A glutamine on a loop of the sulfur carrier protein ThiS, from Alteromonadaceae, sits where the two chains of a designed antibody Fv meet. In the starting model, both the heavy chain (HC) and the light chain (LC) pack against it and hydrogen bond to it. Every structure and outcome here is a computer prediction, and none has been tested in the lab.

The target sequence is: MINIEFNGQAQSLDAELNIEQLLALHQQAPEGIAVVLNGNIVTRSEWASTKLADQAKVRVFRAIAGG

The starting antibody is: VH: QVQLQQSGAELVRAGSSVKMSCKASGYSFSLYSINWVKQRPGQGLEWIGYIIPASSFSSYNEKFKGKTTLTVDRSSSTAYMQLRSLTSEDAAVYFCARLGYKSPTVPLIGFDSWGQGTTLTVSS VL: DIQMTQTTSSLSASLGDRVTISCRASQDINKYLNWYQQKPDGTVKLLIYYASNLQSGVPSRFSGSGSGTDYSLTISNLEHEDIATYFCQQGYDLPWTFGGGTKLEIK

The predicted pose of the binder on its target:
Amino acid sequence: MINIEFNGQAQSLDAELNIEQLLALHQQAPEGIAVVLNGNIVTRSEWASTKLADQAKVRVFRAIAGG
Amino acid sequence: QVQLQQSGAELVRAGSSVKMSCKASGYSFSLYSINWVKQRPGQGLEWIGYIIPASSFSSYNEKFKGKTTLTVDRSSSTAYMQLRSLTSEDAAVYFCARLGYKSPTVPLIGFDSWGQGTTLTVSS
Amino acid sequence: DIQMTQTTSSLSASLGDRVTISCRASQDINKYLNWYQQKPDGTVKLLIYYASNLQSGVPSRFSGSGSGTDYSLTISNLEHEDIATYFCQQGYDLPWTFGGGTKLEIK
């Protein structure tokens, strides 16, 4: 079990997840979104190989201003 | 083998609350989010929101904020939806559904398993 | 919100026919378009995901196509069990939205 922060909200995860799995759980289609892990951009090609560590801070947002 | 078993039909008085359940089996409950969908008679389908069993994080369609609360009990692999302040507009069939995905490519594959639905009737 | 439009609300066809059901999105949804079947008893199942991928256990007479804003579901060699209402749904951006449905009847 690890504790992470997703878009400013604390979450306890009872399974080992990578960024790709976290996005799927949060219903995120991959097109047009950006992921920042601990202040660093994680590109789409890196999502499946980037495991979440305890205390990870994840920011997810749509990168293209569509507003 | 993946199954979502929903609780039985409800007849509930207007102004009160109801809580219905969705018991999952045949897969790792924590690894797939549970979505809820409303269908009024002769109407289309409306997405209500989802909950992530691994964290209990939930998010709602704006139309249903304040009306609904989604929860899970991980020990029993069961998701719940509570509806409050019932009116005739809430009379519907409610489905739970699992959002599927394939790990290597992350295309969301839609709601790949559905419960049988719970019919809610609201009496005045 | 992304609006999904199925302009045909009901459709009659004969056994053995090929039918095509259309679905249009209010914006490009990048092939994140799913098709569901709801039988008369109310049960719902996934038929097609990501515009054209056939879900496991679904007969090959079902197929999907499309891109951008325009998508379709084709049912070949219609069988009695295909009597149902068919919904498209976009899975591109929240909130998830469905088309109004197309009810298929066998005449």

Numbering runs sequentially along each chain, with no antibody numbering scheme. Antibody residues carry HC or LC, and unprefixed residues, like that glutamine, Gln27, belong to the target. Each mutant is made from the current lead, initially the starting antibody.

What happens with HC p.Asn35Gln and LC p.Tyr32Val? HC Asn35, in CDR-H1, only grazes Gln27, while LC Tyr32, in CDR-L1, lies against Ala29, Pro30 and Glu31 and hydrogen bonds to the glutamate. Predicted binding is reduced, and the model cannot place the antibody with confidence. Valine lacks both the ring and the hydroxyl, a plausible cost, though either replacement could be responsible.

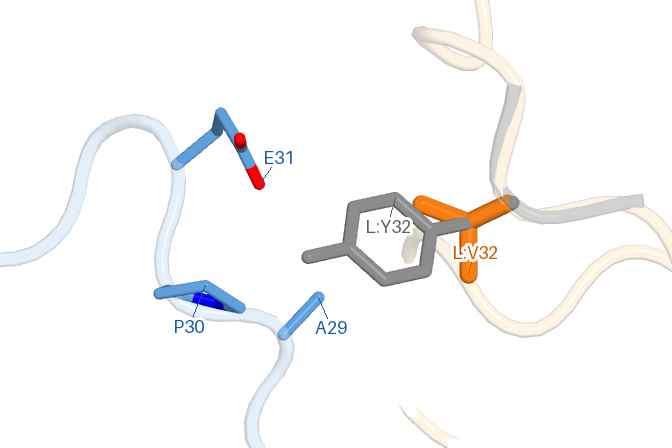
LC p.Tyr32Val is overlaid on the lead's pose near Ala29, Pro30 and Glu31, with the old side chain gray, the new one orange and target residues blue. Throughout, dashed lines are the polar contacts of just the one model drawn; a bond that most other predictions lack is treated as absent in the text.

How do HC p.Ser33Asn, p.Ile52Leu, p.Leu99Phe and p.Tyr101Phe fare together? HC Ser33 hydrogen bonds to Gln27, and HC Ile52 in CDR-H2 touches Leu25 and His26. In CDR-H3, HC Leu99 meets Gln27 and HC Tyr101 meets Ala24. The set is predicted to be harmless but is not kept. HC Asn33 adds a bond to the Leu25 backbone, while HC Leu52 loses His26 and HC Phe101 loses Ala24. These and other gains and losses may cancel.

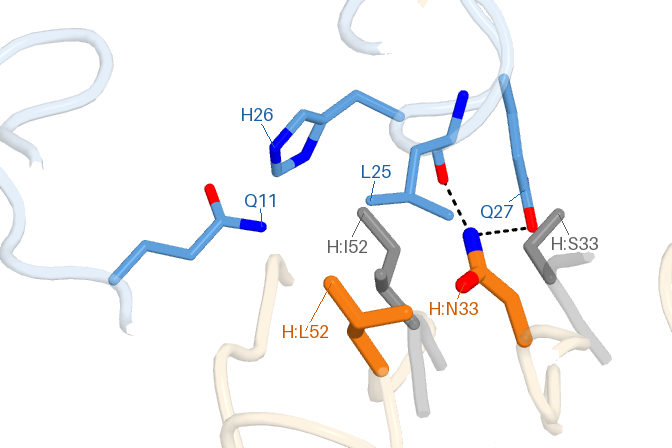
HC p.Ser33Asn and p.Ile52Leu appear with Gln11, Leu25, His26 and Gln27.

What about HC p.Ser30Arg with HC p.Ser33Gln? These CDR-H1 serines hydrogen bond to Asp14 and Gln27, respectively. The calculation disfavors the pair and yields no reliable complex. Arginine might seem a natural partner for aspartate, but longer side chains may overshoot bonds that serine makes at close range.

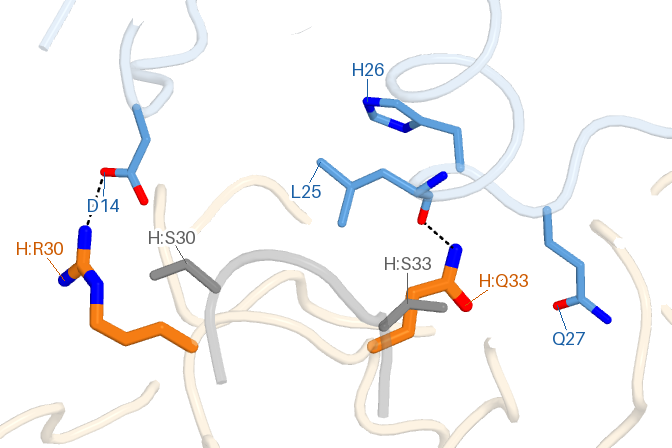
HC p.Ser30Arg and p.Ser33Gln are shown with Asp14, Leu25, His26 and Gln27.

How does CDR-H3 respond to HC p.Gly100Ser and p.Tyr101Phe? The glycine has no lasting target contact, and the tyrosine rests on Ala24. This mutant is less likely to bind, by the model, and its placement is uncertain. Since HC Phe101 also appears in the harmless set above, suspicion falls on losing the glycine, whose flexibility may help shape the loop.

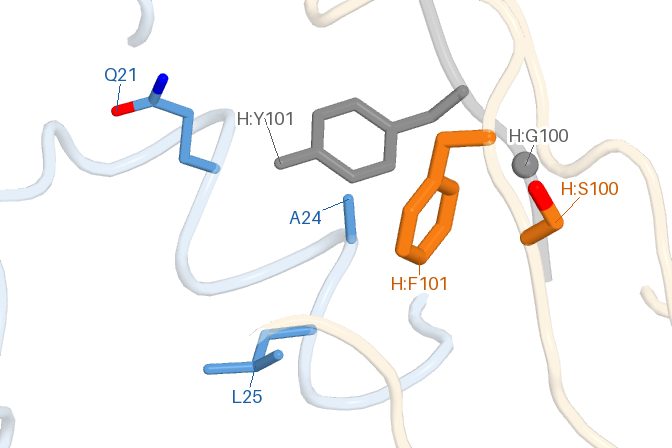
HC p.Gly100Ser and p.Tyr101Phe are drawn with Gln21, Ala24 and Leu25.

What comes of HC p.Tyr32Arg, p.Ser33Arg and p.Val106Gln plus LC p.Tyr32Val? HC Tyr32 brushes Leu25, HC Ser33 bonds to Gln27, HC Val106 touches Glu20, and LC Tyr32 covers Ala29 through Glu31. The combination is predicted to be harmful, with no dependable binding geometry. Crowding near Gln27 and loss of the light chain ring are both possible causes.

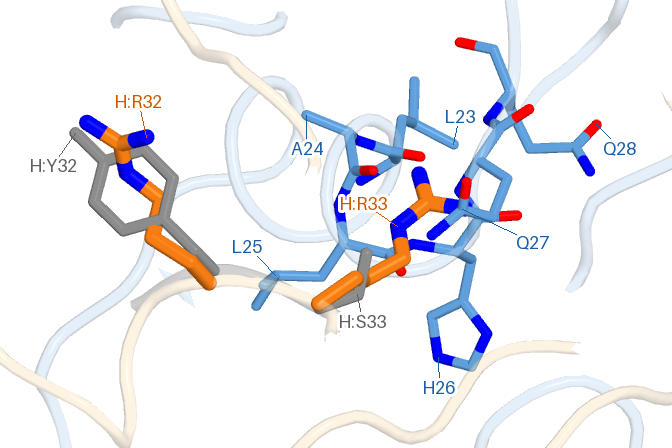
HC p.Ser33Arg and p.Tyr32Arg are overlaid on the lead's pose beside Leu23 through Gln28.

What do HC p.Val106Tyr and LC p.Tyr92Phe do? The CDR-H3 valine touches Glu20, while the CDR-L3 tyrosine only skims Ala29, Glu31 and Arg62. Predicted binding is improved, and this becomes the current lead. HC Tyr106 keeps Glu20, reaches Pro30 and hydrogen bonds to the Gln28 backbone. LC Phe92 settles against Arg62, and HC Ala54 gains a backbone bond with Asp14. The larger HC side chain seems to bridge the target's helix and the following loop, although the two replacements cannot be credited separately.

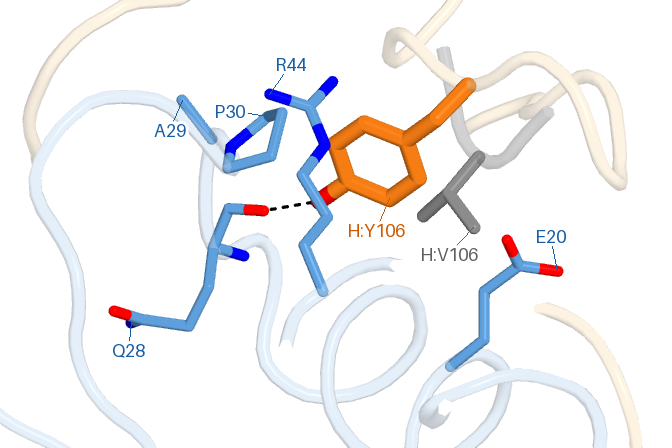
HC p.Val106Tyr is shown with Glu20, Gln28, Ala29, Pro30 and Arg44.

Where do HC p.Ile34Leu and p.Leu99Phe take the design? HC Ile34 makes no consistent target contact, and HC Leu99 lies against Gln27. The calculation favors the pair, so both are carried forward. HC Leu34 stays off the target, and HC Phe99 still meets Gln27. HC Ser33 gains a bond to the Leu25 backbone, while HC Ser30 and HC Ala54 lose theirs to Asp14. A flat ring may support the glutamine better, or the gain may come from repacking within the antibody.

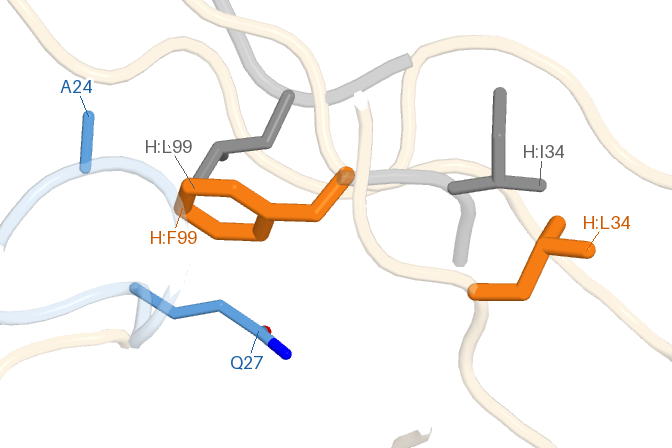
HC p.Leu99Phe and p.Ile34Leu appear with Ala24 and Gln27.

What follows from HC p.Leu31Val and LC p.Tyr32Glu? HC Leu31 hardly reaches Leu25, whereas LC Tyr32 spans Ala29 through Glu31. Predicted binding is sharply reduced. The antibody shifts, with HC Val31 still at the fringe and LC Glu32 touching only Ala29. Losing the ring over Pro30 and putting a negative charge near Glu31 probably both hurt.

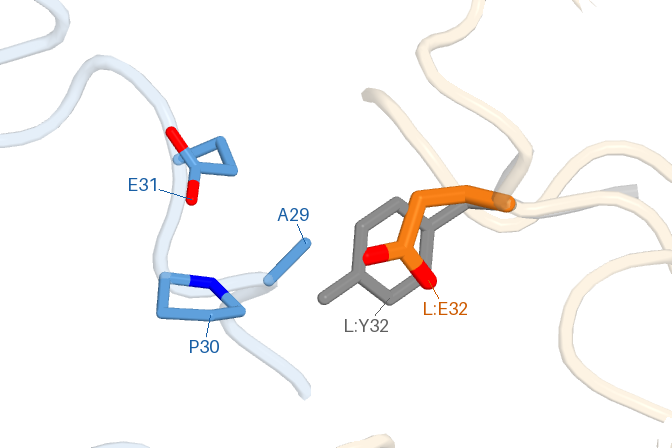
LC p.Tyr32Glu is drawn with Ala29, Pro30 and Glu31.

What if one ring gains a hydroxyl and another loses one, through HC p.Phe99Tyr and LC p.Tyr32Phe? HC Phe99 contacts Gln27, and LC Tyr32 bonds to Glu31 as it covers that loop. The model finds this mutant less likely to bind. Both rings keep their packing partners, but the hydrogen bond to Glu31 disappears. That loss is a likely cause, though the extra hydroxyl near Gln27 could also contribute.

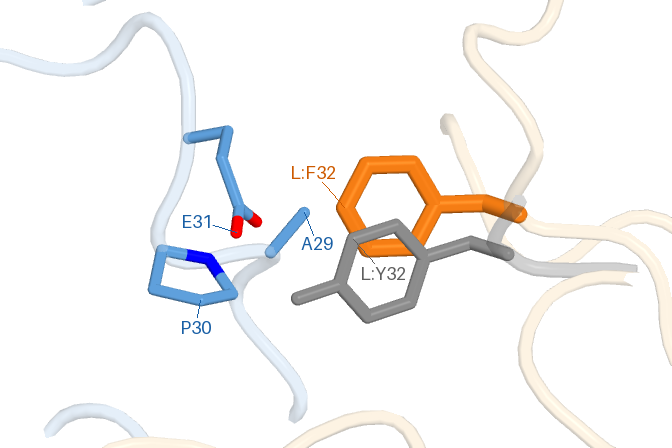
LC p.Tyr32Phe is shown beside Ala29, Pro30 and Glu31.

How does the model treat HC p.Ile52His, p.Phe99His and p.Tyr106Phe with LC p.Tyr32Phe? HC Ile52 touches Leu25 and His26, HC Phe99 touches Gln27, and HC Tyr106 and LC Tyr32 bond to the Gln28 backbone and Glu31, respectively. The set is strongly disfavored, and no trustworthy complex emerges. It removes bonding hydroxyls and makes hydrophobic positions more polar, so several costs may add up.

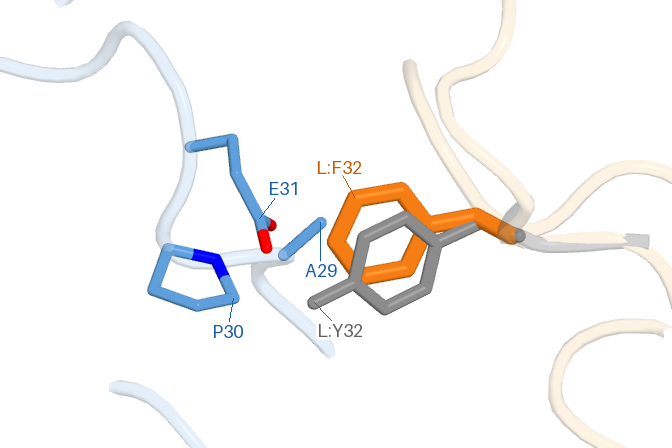
LC p.Tyr32Phe is superimposed on the lead's pose near Ala29, Pro30 and Glu31.

What is the effect of HC p.Ser33Tyr and p.Asn35Ser with LC p.Asp93Gln and p.Trp96Lys? In the current lead, HC Ser33, HC Asn35 and LC Trp96 all hydrogen bond to Gln27, and LC Asp93 forms a salt bridge with Arg62. These replacements are predicted to be very harmful. HC Tyr33 and HC Ser35 let go of Gln27, and LC Lys96 bonds to its backbone. LC Gln93 still bonds to Arg62, but without the charge pairing. Dismantling the polar network around Gln27 is probably much of the problem.

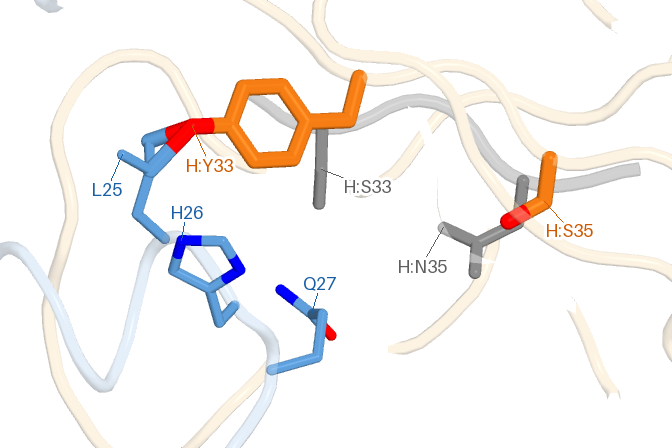
HC p.Ser33Tyr and p.Asn35Ser appear with Leu25, His26 and Gln27.

What about HC p.Ala54Lys, p.Tyr101Phe, p.Thr105Pro and p.Phe111Met? HC Ala54 grazes Met1 and Ser12, and HC Tyr101 rests on Ala24. HC Thr105 bonds to Glu20 and touches Gln21 and Ala24, while HC Phe111 just reaches Gln27. The set is predicted to be helpful and becomes the current lead. HC Lys54 lies against Met1, HC Phe101 against Ala24 and Leu25, and HC Pro105 against Glu20 and Ala24. HC Met111 has no stable target contact. Added packing and a loop stiffened by proline are plausible reasons, but no single replacement can claim the gain.

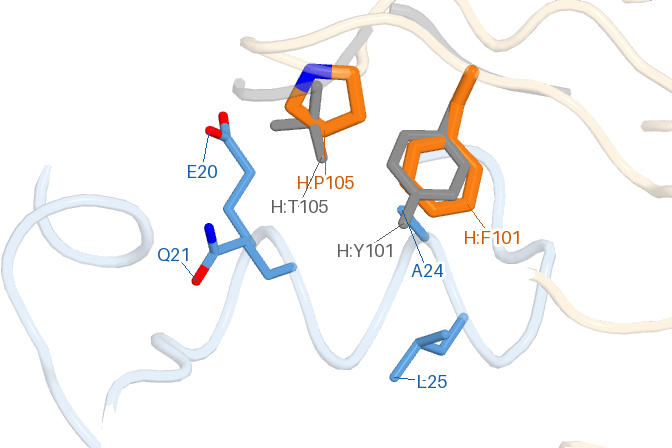
HC p.Thr105Pro and p.Tyr101Phe are shown with Glu20, Gln21, Ala24 and Leu25.

How do HC p.Tyr50Ile and LC p.Tyr50His fare? HC Tyr50 hydrogen bonds to His26 and presses against it and Gln27, while LC Tyr50, in CDR-L2, only brushes Glu31. By the model, this mutant is far less likely to bind, and its position is unresolved. The heavy chain replacement is the stronger suspect, since isoleucine supplies neither the ring nor the hydrogen bond.

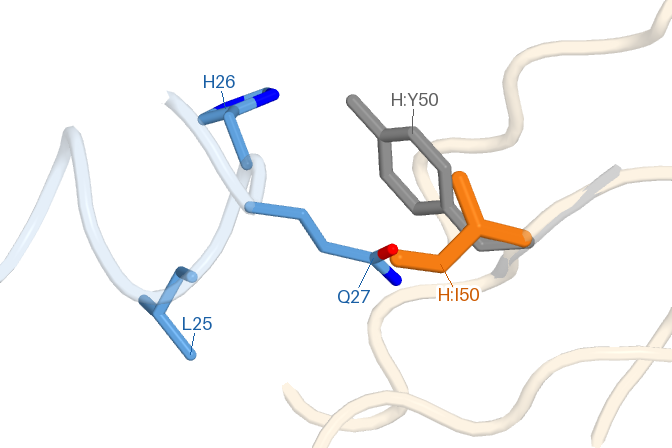
HC p.Tyr50Ile is overlaid on the lead's pose beside Leu25, His26 and Gln27.

What happens with HC p.Tyr32His and p.Lys54Val? The tyrosine lightly touches Leu25, and the lysine lies against Met1. Predicted binding is reduced. HC His32 remains marginal, and HC Val54 loses Met1 and merely skims Ser12, Leu13, Asp14 and Leu25. The lysine's reach may matter here, and a salt bridge gained between framework HC Arg74 and Asp14 apparently does not compensate.

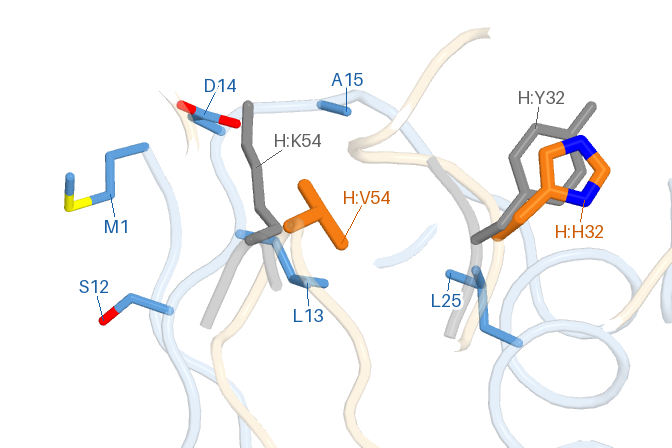
HC p.Lys54Val and p.Tyr32His are drawn with Met1, Ser12 through Ala15, and Leu25.

What do the larger rings of HC p.Tyr50Trp and LC p.Phe92Trp bring? HC Tyr50 bonds to His26 and flanks Gln27, while LC Phe92 contacts Glu31 and Arg62, bonding to the arginine through its own backbone. The calculation strongly disfavors the pair. Both tryptophans keep the old packing partners, and LC Trp92 even adds Ala29, but the bond to His26 is gone. That loss, or the strain of fitting bulkier rings, may outweigh the added contact.

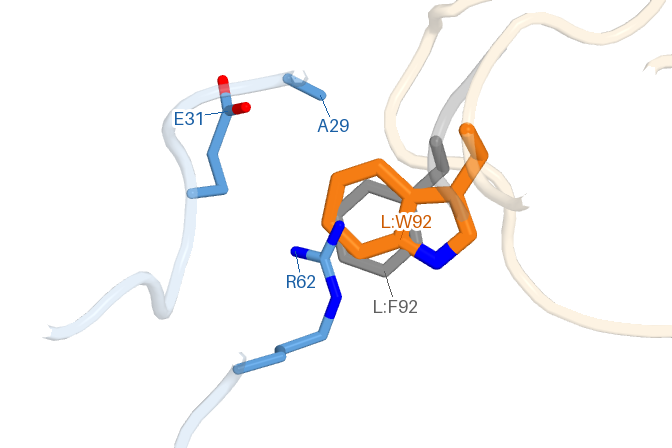
LC p.Phe92Trp appears with Ala29, Glu31 and Arg62.

What comes of HC p.Asn35Pro, p.Ser55Trp and p.Phe99Gly with LC p.Phe92Leu? HC Asn35 and HC Phe99 hold Gln27, HC Ser55 sits against Gln11 and Ser12, and LC Phe92 meets Glu31 and Arg62. Predicted binding is greatly reduced, leaving no credible complex to inspect. Proline and glycine would likely strip support from Gln27, and tryptophan may not fit in a serine's space.

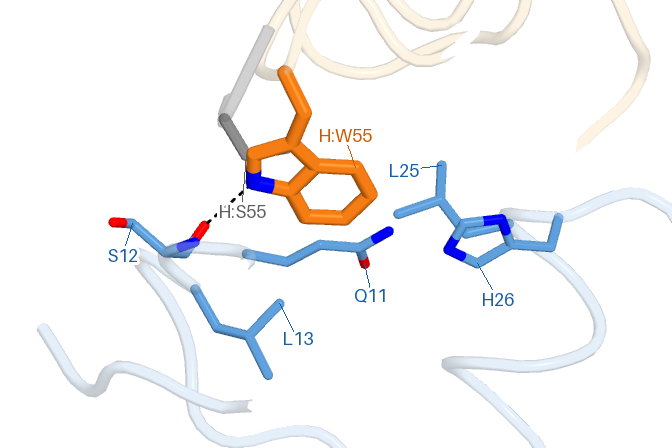
HC p.Ser55Trp is shown with Gln11, Ser12, Leu13, Leu25 and His26.

How does the design respond to HC p.Phe101Tyr and LC p.Asn30Ser? HC Phe101 covers Ala24 and Leu25, and LC Asn30 touches Glu31. Predicted binding is essentially unchanged, and the current lead stays. HC Tyr101 keeps only Ala24, while LC Ser30 still meets Glu31. This suggests that either ring serves at HC position 101 and that its Leu25 contact matters little.

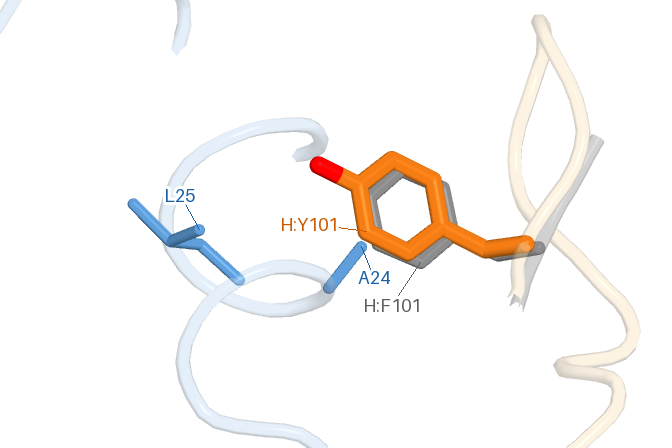
HC p.Phe101Tyr is drawn beside Ala24 and Leu25.

What follows from HC p.Phe57Gln and p.Phe101Ser with LC p.Gln27Met and p.Phe92Tyr? HC Phe57 nestles among Phe6, Gln9, Gln11 and His26, and HC Phe101 covers Ala24 and Leu25. LC Gln27 has no regular target partner, and LC Phe92 meets Glu31 and Arg62. The set is predicted to be very harmful. HC Gln57 trades its packing for a hydrogen bond to Gln9, HC Ser101 and LC Met27 are off the target, and LC Tyr92 adds a bond to Arg62. New hydrogen bonds seem a poor exchange for the lost aromatic packing.

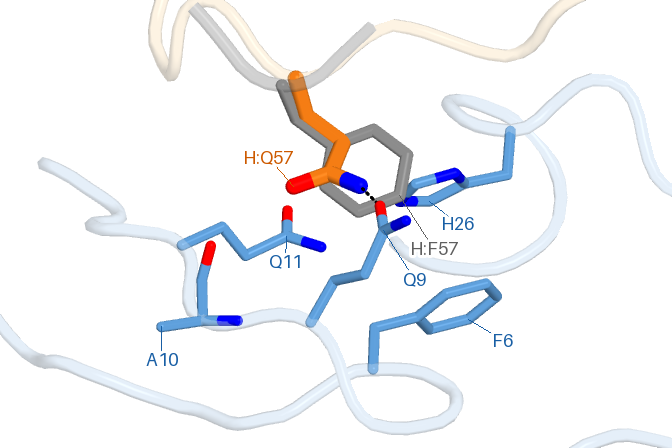
HC p.Phe57Gln appears with Phe6, Gln9, Ala10, Gln11 and His26.

The best design overall carries HC p.Ile34Leu, p.Ala54Lys, p.Leu99Phe, p.Tyr101Phe, p.Thr105Pro, p.Val106Tyr and p.Phe111Met, plus LC p.Tyr92Phe. Its predicted binding is much improved over the start, and the model is moderately confident in the interface.

Its sequence is: VH: QVQLQQSGAELVRAGSSVKMSCKASGYSFSLYSLNWVKQRPGQGLEWIGYIIPKSSFSSYNEKFKGKTTLTVDRSSSTAYMQLRSLTSEDAAVYFCARFGFKSPPYPLIGMDSWGQGTTLTVSS VL: DIQMTQTTSSLSASLGDRVTISCRASQDINKYLNWYQQKPDGTVKLLIYYASNLQSGVPSRFSGSGSGTDYSLTISNLEHEDIATYFCQQGFDLPWTFGGGTKLEIK

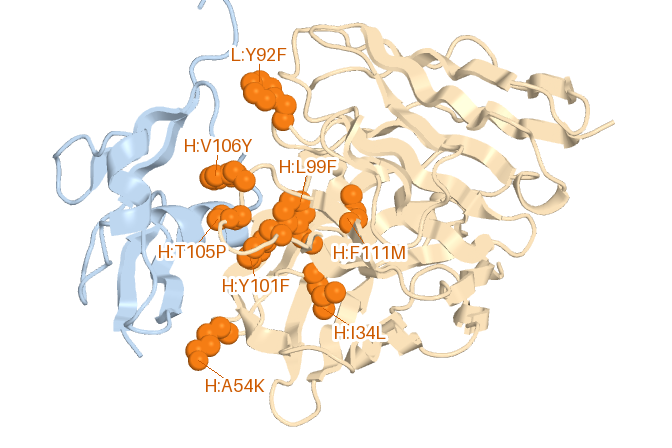
The whole final complex shows the target in pale blue and the antibody in pale orange, with side chains that differ from the start as orange spheres.

For this target, the predictions favor a binder that surrounds Gln27. Compact polar side chains, HC Ser33 and HC Asn35, supply hydrogen bonds together with LC Trp96, while HC Tyr50, HC Phe99 and HC Leu108 supply packing. Around that center, tyrosine is favored where it can both pack and bond: HC Tyr50 at His26, LC Tyr32 along Ala29 through Glu31, and HC Tyr106 across Glu20, Gln28 and Pro30.

Farther out, the favored designs put hydrophobic side chains on the helix and neighboring strands, through HC Ile52, HC Phe57, HC Pro105 and either phenylalanine or tyrosine at HC position 101. HC Lys54 reaches Met1, and LC Phe92 and LC Asp93 offer Arg62 a ring and a negative charge.

Because the replacements come in groups, rules for single positions remain inferences. With that limit, the predictions favor avoiding long or bulky side chains at HC position 33, an acid facing Glu31, tryptophans in place of HC Tyr50 and LC Phe92, and the loss of HC Gly100 or of the rings and hydroxyls that engage the target.